# Substitutions in a minibinder against D-tagatose 3-epimerase

Target, bacterial D-tagatose 3-epimerase: MKFGIHLSTFTREWSEDVLEYVPVVKEYGYHGFELPLMSPEEIDLIKVKKMLNRYKLQCTCGTGMNPNRDISSENIEIRQNGIDHLKKCIDICSELESDCLGGVLYAPWGQLKMRSEAKDNIKMSLEALSDMGEYAGKRGVVLAIEILNRYESYFVNTVSEGKAFLKQINNKNIKLHFDTFHSNIEEKNMYGAIVEGGKDIYHIHFCENNRGVPGSGNINWNEVKRGICDIGYDRWITLENFVMAECEVGRDVNIWRYIEKDGNTAACEGIKFMKNLFGEV

Starting minibinder: MTEFQYDQYFYRKTREAKKRLKENPDDKKAQGRYAISEAYLWFALADTPEAKEEARELARQLIAFAKENGLPSGGALEFSEEALEFLRSRGLL

A model of the two together, with the target as the first chain:
Amino acid sequence: MKFGIHLSTFTREWSEDVLEYVPVVKEYGYHGFELPLMSPEEIDLIKVKKMLNRYKLQCTCGTGMNPNRDISSENIEIRQNGIDHLKKCIDICSELESDCLGGVLYAPWGQLKMRSEAKDNIKMSLEALSDMGEYAGKRGVVLAIEILNRYESYFVNTVSEGKAFLKQINNKNIKLHFDTFHSNIEEKNMYGAIVEGGKDIYHIHFCENNRGVPGSGNINWNEVKRGICDIGYDRWITLENFVMAECEVGRDVNIWRYIEKDGNTAACEGIKFMKNLFGEV
Amino acid sequence: MTEFQYDQYFYRKTREAKKRLKENPDDKKAQGRYAISEAYLWFALADTPEAKEEARELARQLIAFAKENGLPSGGALEFSEEALEFLRSRGLL
């Protein structure tokens, strides 16, 4: 099992160079990081490779759709932009020797529709994901679609729904990305959801019920751990905290108050919690 | 500070200098801070002795150029004294 951190945990603005925090990731004792690919054309791949080597870290990648690049869009140009974006992100993952591209790969988060009015949007997205599963598979990359809560997406909200979509996509390179913050809203219990996901869970984000440090809130982490252990999950457990207010990143994920002093505090306490939860020192 | 904490220090100095240069491209202190910070970072990330020595030579050339032309160098670049000593220990000053 590998402990990681999403680099946006540290930053206030999406335009900040997240790579500034890679030395801190190593110093805090993480095995690696999740690289946000919101602007993949701006990533200095040579620098990232050198950093992975210098700090002896591994990485995964994460991205999402937005209104101008959206594989669920009825507009063919916008839909093609979404496909091109996924291909670029997959190529970056492959070049970094990362086997996982996670996140909101199917539709923009924050865009909400009634599902009965979005049947074509869902169909187009799942068809595109099937094609992208073929593209990713040839490059050794798995696409892990993130299950979100009702306030951020209409598309897929539970592990059960995620598994039904995987069946429709019918591609072995498409899997689920489980997030404790989102699932705490939608699932009846965390253990049952994780067990239902089983081998289809390929990536996991840890975050407390309020986006804070895991263990500082209402989530039953012993049940989360029990589920993870019972399915034999041995991949990444990655912190994704958003704890700072009065900044672009916080605003975009609805953080209106400081939950922790800063991202460094969340990162430092989070790795301690994860190591303690799984009996590592 | 540890070596990796100095890496983060110089990444931050690069970002701060780039921001100031967007507002005033002729800010000579910011130019010097950017150049020296980048030289350190390429030194730190270099994976051969030859590439590391190239980064050292670049840093020394930048300092010599600044002195010859009356431009800010050393302490005038607003690095901490501890950071200046660290750069000297790595052969970049």

All structures and binding outcomes here are computed predictions, not experimental measurements.

## Variant 1: Q8A/Y11L

The Q8A/Y11L variant was predicted to bind about as well as the starting design, which remained the incumbent, the best design so far. On binder helix 1, A8 touched target P23 where glutamine had touched V24. Binder L11 kept tyrosine's packing against target E20, P23 and M51 but lost K47. Smaller nonpolar side chains apparently sufficed in this setting, without adding anything.

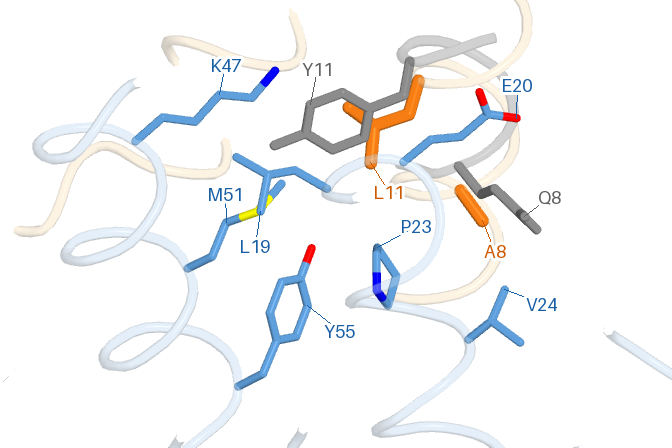
Y11L and Q8A, with old side chains in gray, new ones in orange, and target residues including E20, P23, V24 and M51 in blue. Each close-up shows one of several predicted models, with close polar atoms joined by dashes; only those that persist from model to model count as bonds in the text.

## Variant 2: F4I/L45W

F4I/L45W on the binder: predicted binding went up against the incumbent, and both substitutions were carried forward. On helix 2, W45 kept leucine's contacts with target K50, M51 and R54 and added K47. A broad indole plausibly suited methionine and the long aliphatic stems of these basic residues.

On helix 1, I4 traded phenylalanine's contacts with target K26, E27, R54 and Y55 for P23. Hydrogen bonds appeared from binder Q5 to target E27 and from binder Q8 to the target E20 backbone. Neither substitution could be credited alone.

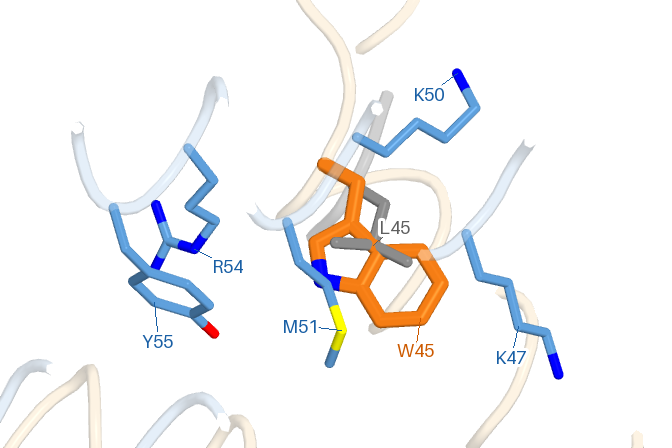
L45W beside target K47, K50, M51 and R54.

## Variant 3: Q5R/W45A

With Q5R/W45A in place, the binder was predicted to fall far short of the incumbent. Binder R5 formed a salt bridge with target E27, but A45 only grazed R54, giving up the tryptophan's packing on target K47, K50 and M51. The new charge pair probably could not repay the lost burial.

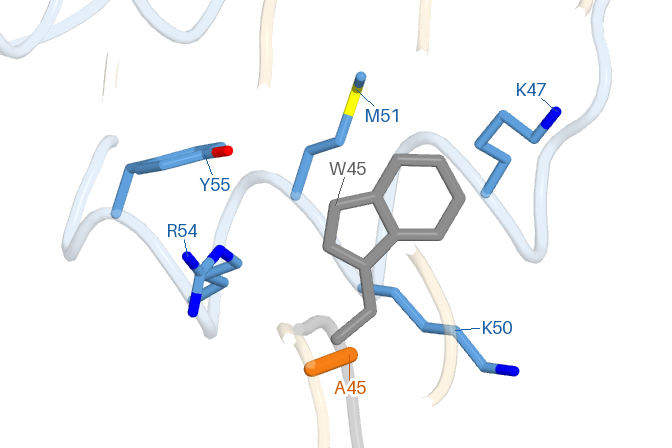
W45A beside target K47, K50, M51 and R54.

## Variant 4: D7E/Y11N

The D7E/Y11N variant looked like a much worse binder than the incumbent in the predictions. Binder D7 had made a salt bridge with target R54 and a hydrogen bond to Y55. Binder Y11 had hydrogen-bonded to target D17 and lain against D17, L19, E20 and M51. The variant could not be placed reliably, so no new contacts explained the effect of the longer acid or the missing ring.

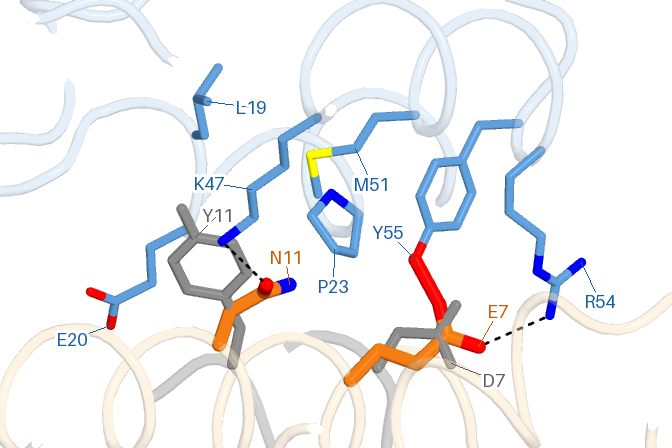
Y11N and D7E near target L19, E20, M51, R54 and Y55.

## Variant 5: I4L/Q8N

I4L/Q8N on the binder: predicted binding fell sharply against the incumbent. Binder L4 reached beyond target P23 to K26, E27 and Y55. The shorter amide at position 8 exchanged its hydrogen bond to the target E20 backbone for bonds to E27 and the P23 and V24 backbone. Meanwhile binder Q5 lost target E27, and binder D7 lost its packing on target Y55. The added contacts may have displaced more useful ones.

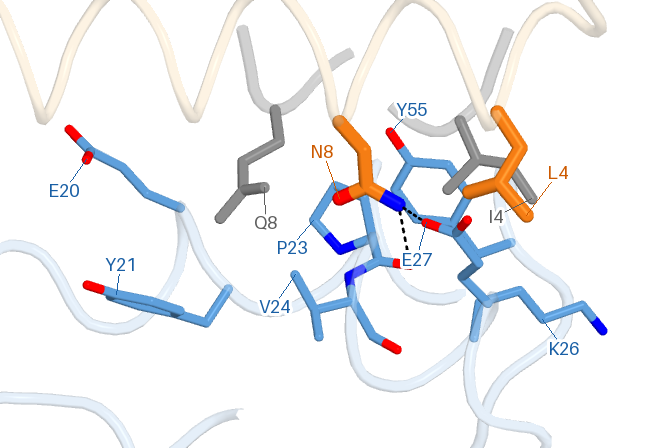
Q8N and I4L near target E20, P23, V24, E27 and Y55.

## Variant 6: Y11R/R15K

With Y11R/R15K in place, the modelled binder greatly underperformed the incumbent. No dependable binding geometry emerged. Binder Y11 had covered target L19 and M51, while binder R15 had paired with target E20. Lysine preserved that positive charge, but arginine at position 11 may have been a poor partner for the nonpolar patch.

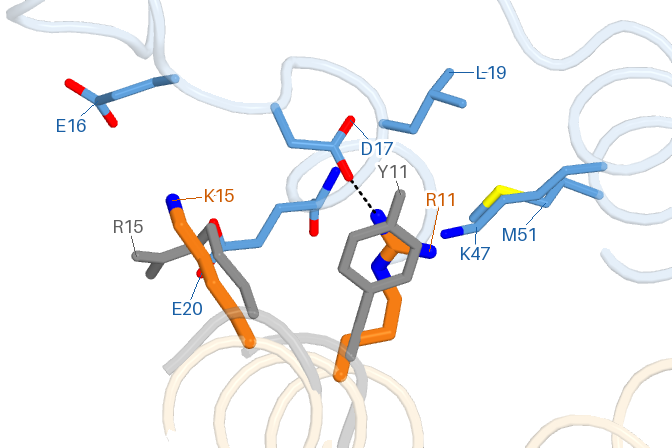
Y11R and R15K near target D17, L19, E20 and M51.

## Variant 7: Q5T/R12A

The Q5T/R12A variant was predicted to be a far weaker binder than the incumbent. Binder T5 made no lasting contact where glutamine had hydrogen-bonded to target E27. Binder A12 lost arginine's salt bridge and merely brushed target E20, whose backbone bond to binder Q8 also disappeared. Both replacements seemed too short to engage these target acids.

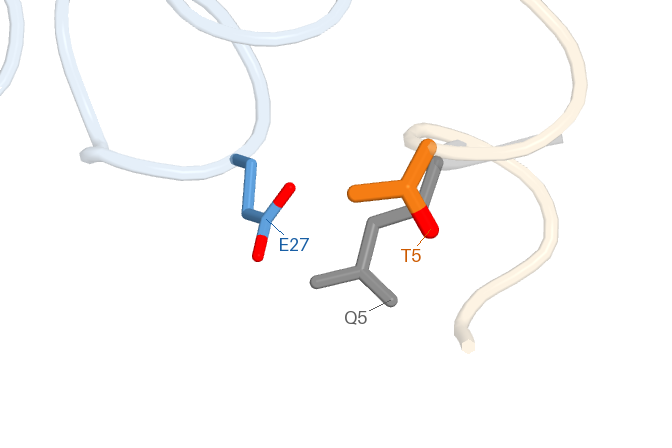
Q5T beside target E27.

## Variant 8: E3D/Y11F

E3D/Y11F on the binder: computed binding dropped steeply relative to the incumbent. Either acid at position 3 only skimmed target R54. Lacking the hydroxyl, binder F11 lost target D17 but stayed against L19, E20 and M51. Binder Q8 shifted from target E20 toward V24 and E27. That rearrangement may have mattered, though the two substitutions could not be separated.

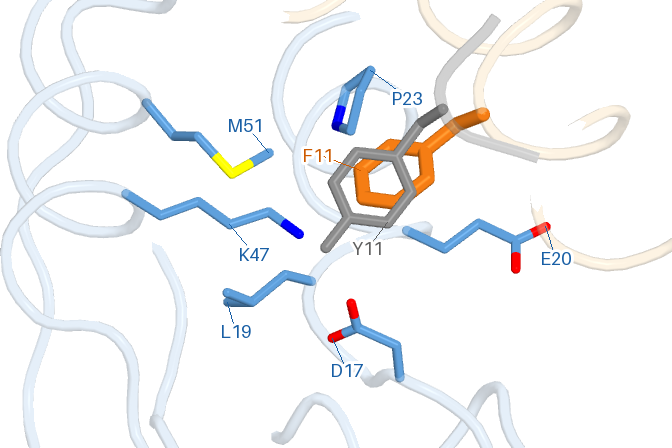
Y11F near target D17, L19, E20 and M51.

## Variant 9: Q8V/Y11L

With Q8V/Y11L in place, the binder trailed the incumbent by a wide predicted margin. Binder V8 retained target P23 but had no amide to bond with the E20 backbone. Binder L11 touched target E20 and P23, leaving D17, L19 and M51. Leucine had been tolerated in variant 1, where it still reached M51, so its effect probably depended on the surrounding residues.

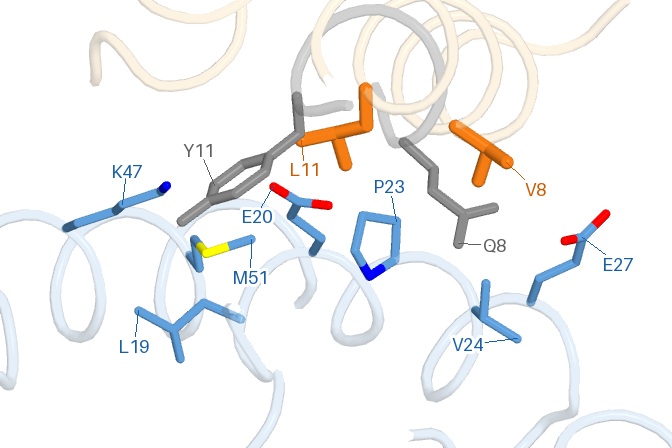
Y11L and Q8V near target L19, E20, P23 and M51.

## Variant 10: E3N/D7T

The E3N/D7T variant looked far worse than the incumbent in modelled binding, and its position on the target was uncertain. Binder E3 had been marginal, whereas D7 had engaged target P23, R54 and Y55. Removing both negative charges near R54 was a plausible cause, with no new contacts available to confirm it.

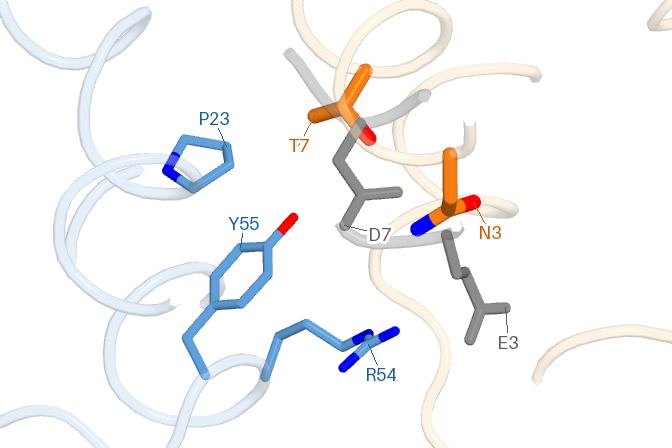
D7T and E3N near target P23, R54 and Y55.

## Variant 11: Q8Y/Y11F

Q8Y/Y11F on the binder: predicted binding was far below the incumbent's. Binder Y8 lay against target E20, Y21 and V24 without glutamine's backbone hydrogen bond, and binder F11 lost target D17. The salt bridge from binder R12 to target E20 also broke. Extra aromatic surface apparently did not compensate for these polar contacts.

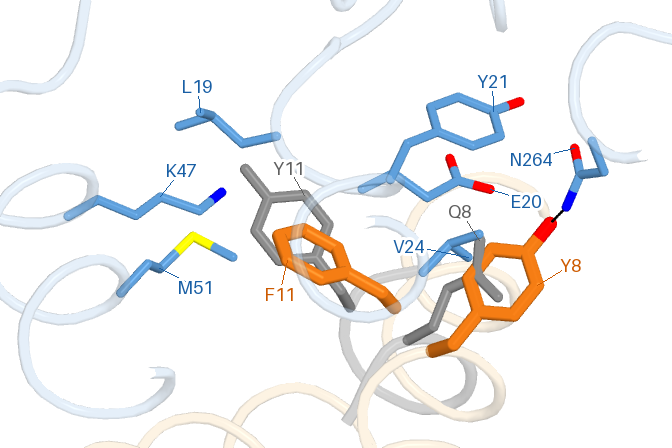
Y11F and Q8Y near target L19, E20, Y21, V24 and M51.

## Variant 12: Q5L/W45Q

With Q5L/W45Q in place, the binder was expected to perform much worse than the incumbent. Binder L5 rested on target V24 and E27 without a hydrogen bond, and binder Y11 lost target D17. Binder Q45 scarcely reached target R54 and, like alanine earlier, left the tryptophan's patch uncovered. This again suggested a need for hydrophobic bulk at position 45.

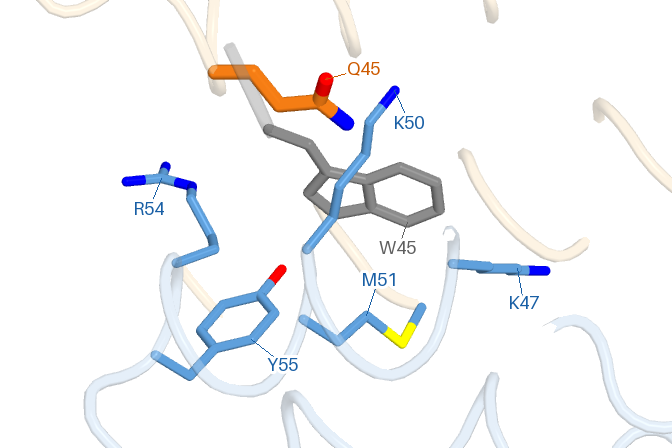
W45Q beside target K47, K50, M51 and R54.

## Variant 13: Y11F/A44G

The Y11F/A44G variant was modelled as a much poorer binder than the incumbent. Binder F11 exchanged target D17 for P23, and binder Q8 moved off target E20. On helix 2, G44 preserved alanine's backbone hydrogen bond to target R54. Glycine may have loosened the helix, a cost that contacts would not reveal.

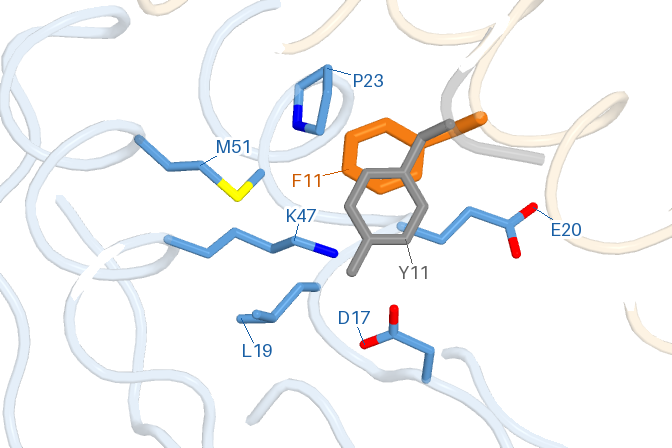
Y11F near target D17, L19, E20, P23 and M51.

## Variant 14: Y11F/A44R

Y11F/A44R on the binder: predicted binding declined heavily against the incumbent. Binder F11 lost target D17 while gaining P23 and K47. Binder R44 kept the backbone bond to target R54 but brought a positive charge beside it, and binder D7 lost its salt bridge to that same arginine. Repulsion plausibly contributed.

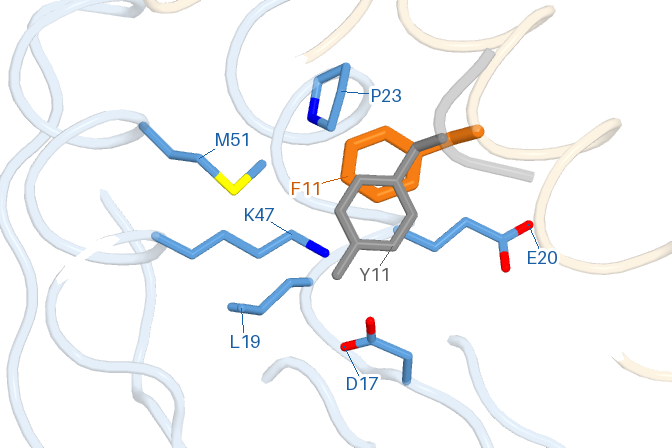
Y11F near target D17, E20, P23, K47 and M51.

## Variant 15: Q5N/Y11F

With Q5N/Y11F in place, the binder was predicted to lag far behind the incumbent. The substitutions shortened the amide that had bonded to target E27 and removed the hydroxyl that had bonded to target D17. Without a trustworthy model of the complex, the cause remained unresolved.

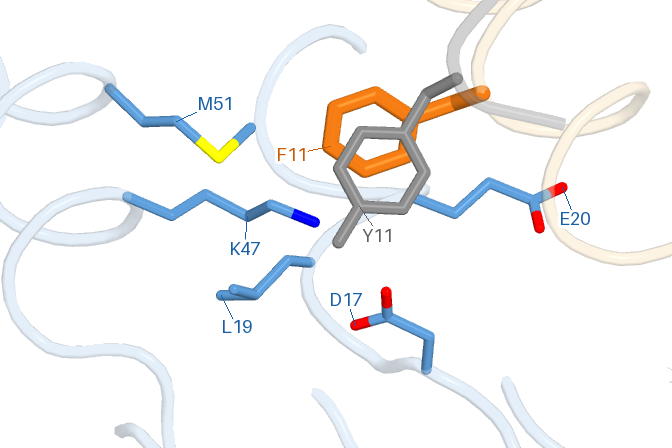
Y11F near target D17, L19, E20 and M51.

## Variant 16: Y11F/R15N

The Y11F/R15N variant looked like a better binder than the incumbent in the predictions, and replaced it. Binder F11 lost tyrosine's hydrogen bond but kept all its packing, on target D17, L19, E20 and M51. One helical turn along, N15 replaced arginine's salt bridge to target E20 with a hydrogen bond and also touched D17. Binder Q8 gained target V24 and lost its bond to the E20 backbone.

Neither that backbone bond nor the tyrosine hydroxyl therefore seemed essential. Every earlier Y11F variant had retained R15, so the compact asparagine may have helped phenylalanine fit, although neither substitution was tested alone.

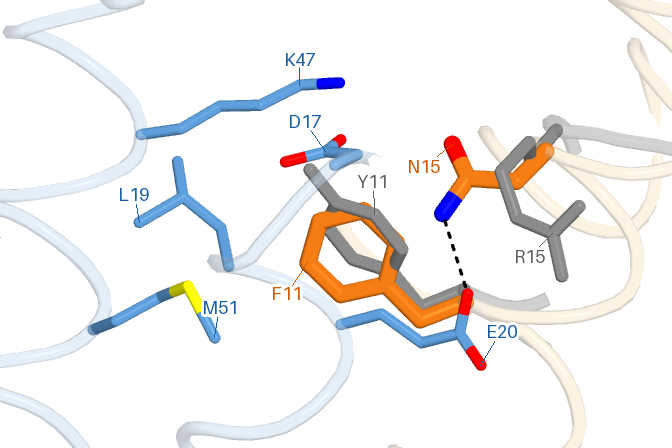
Y11F and R15N near target D17, L19, E20 and M51.

## Variant 17: N15R/W45L

N15R/W45L on the binder: predicted binding went down against the new incumbent, so neither reversion was kept. Binder R15 regained its salt bridge to target E20 but left D17, and binder E3 lost a salt bridge to target R54. Binder L45 still touched target K47, K50, M51 and R54. Leucine presumably covered them less fully than tryptophan, though either reversion could have caused the decline.

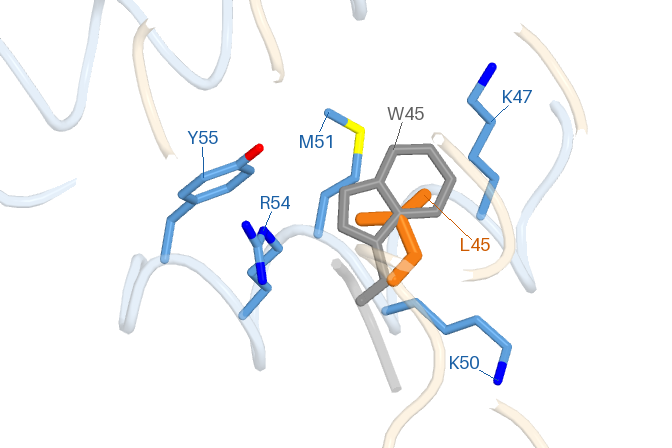
W45L beside target K47, K50, M51 and R54.

## Final design: F4I/Y11F/R15N/L45W

The best design overall was variant 16: MTEIQYDQYFFRKTNEAKKRLKENPDDKKAQGRYAISEAYLWFAWADTPEAKEEARELARQLIAFAKENGLPSGGALEFSEEALEFLRSRGLL

It was predicted to bind far better than the starting design, with a confidently modelled interface.

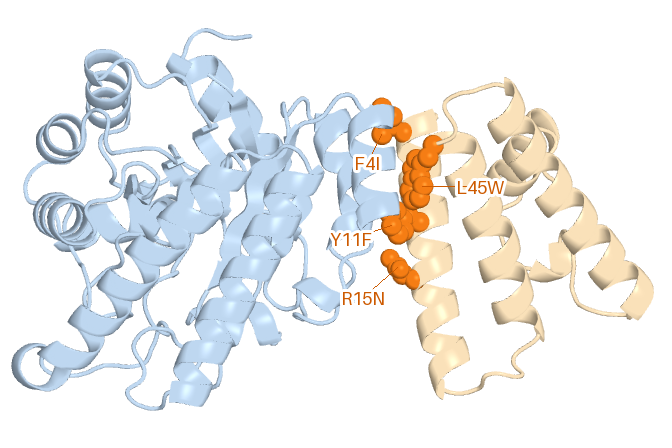
The whole final complex, with the target in pale blue, the binder in pale orange and side chains that differ from the start as orange spheres.

## What the predictions favored

On binder helix 2, the predictions favored a large hydrophobic side chain at position 45, with tryptophan spanning target K47, K50, M51 and R54. Alongside it, binder W42 covered target I46, K47 and K50, and binder E38 paired with K47.

On helix 1, they favored an aromatic ring at position 11 over target L19 and M51, best as phenylalanine together with asparagine at 15. Binder I4 rested on target P23. Polar side chains of suitable reach completed the interface: aspartate at 7 for target R54 and Y55, glutamine at 5 for target E27, glutamine at 8 along target E20, P23 and V24, and arginine at 12 for target E20.

Because substitutions came in pairs, these individual preferences remained inferences. The predictions disfavored designs that put alanine or glutamine at binder position 45, asparagine or arginine at 11, or glycine or arginine at 44, as well as those that replaced binder Q5, D7 or R12.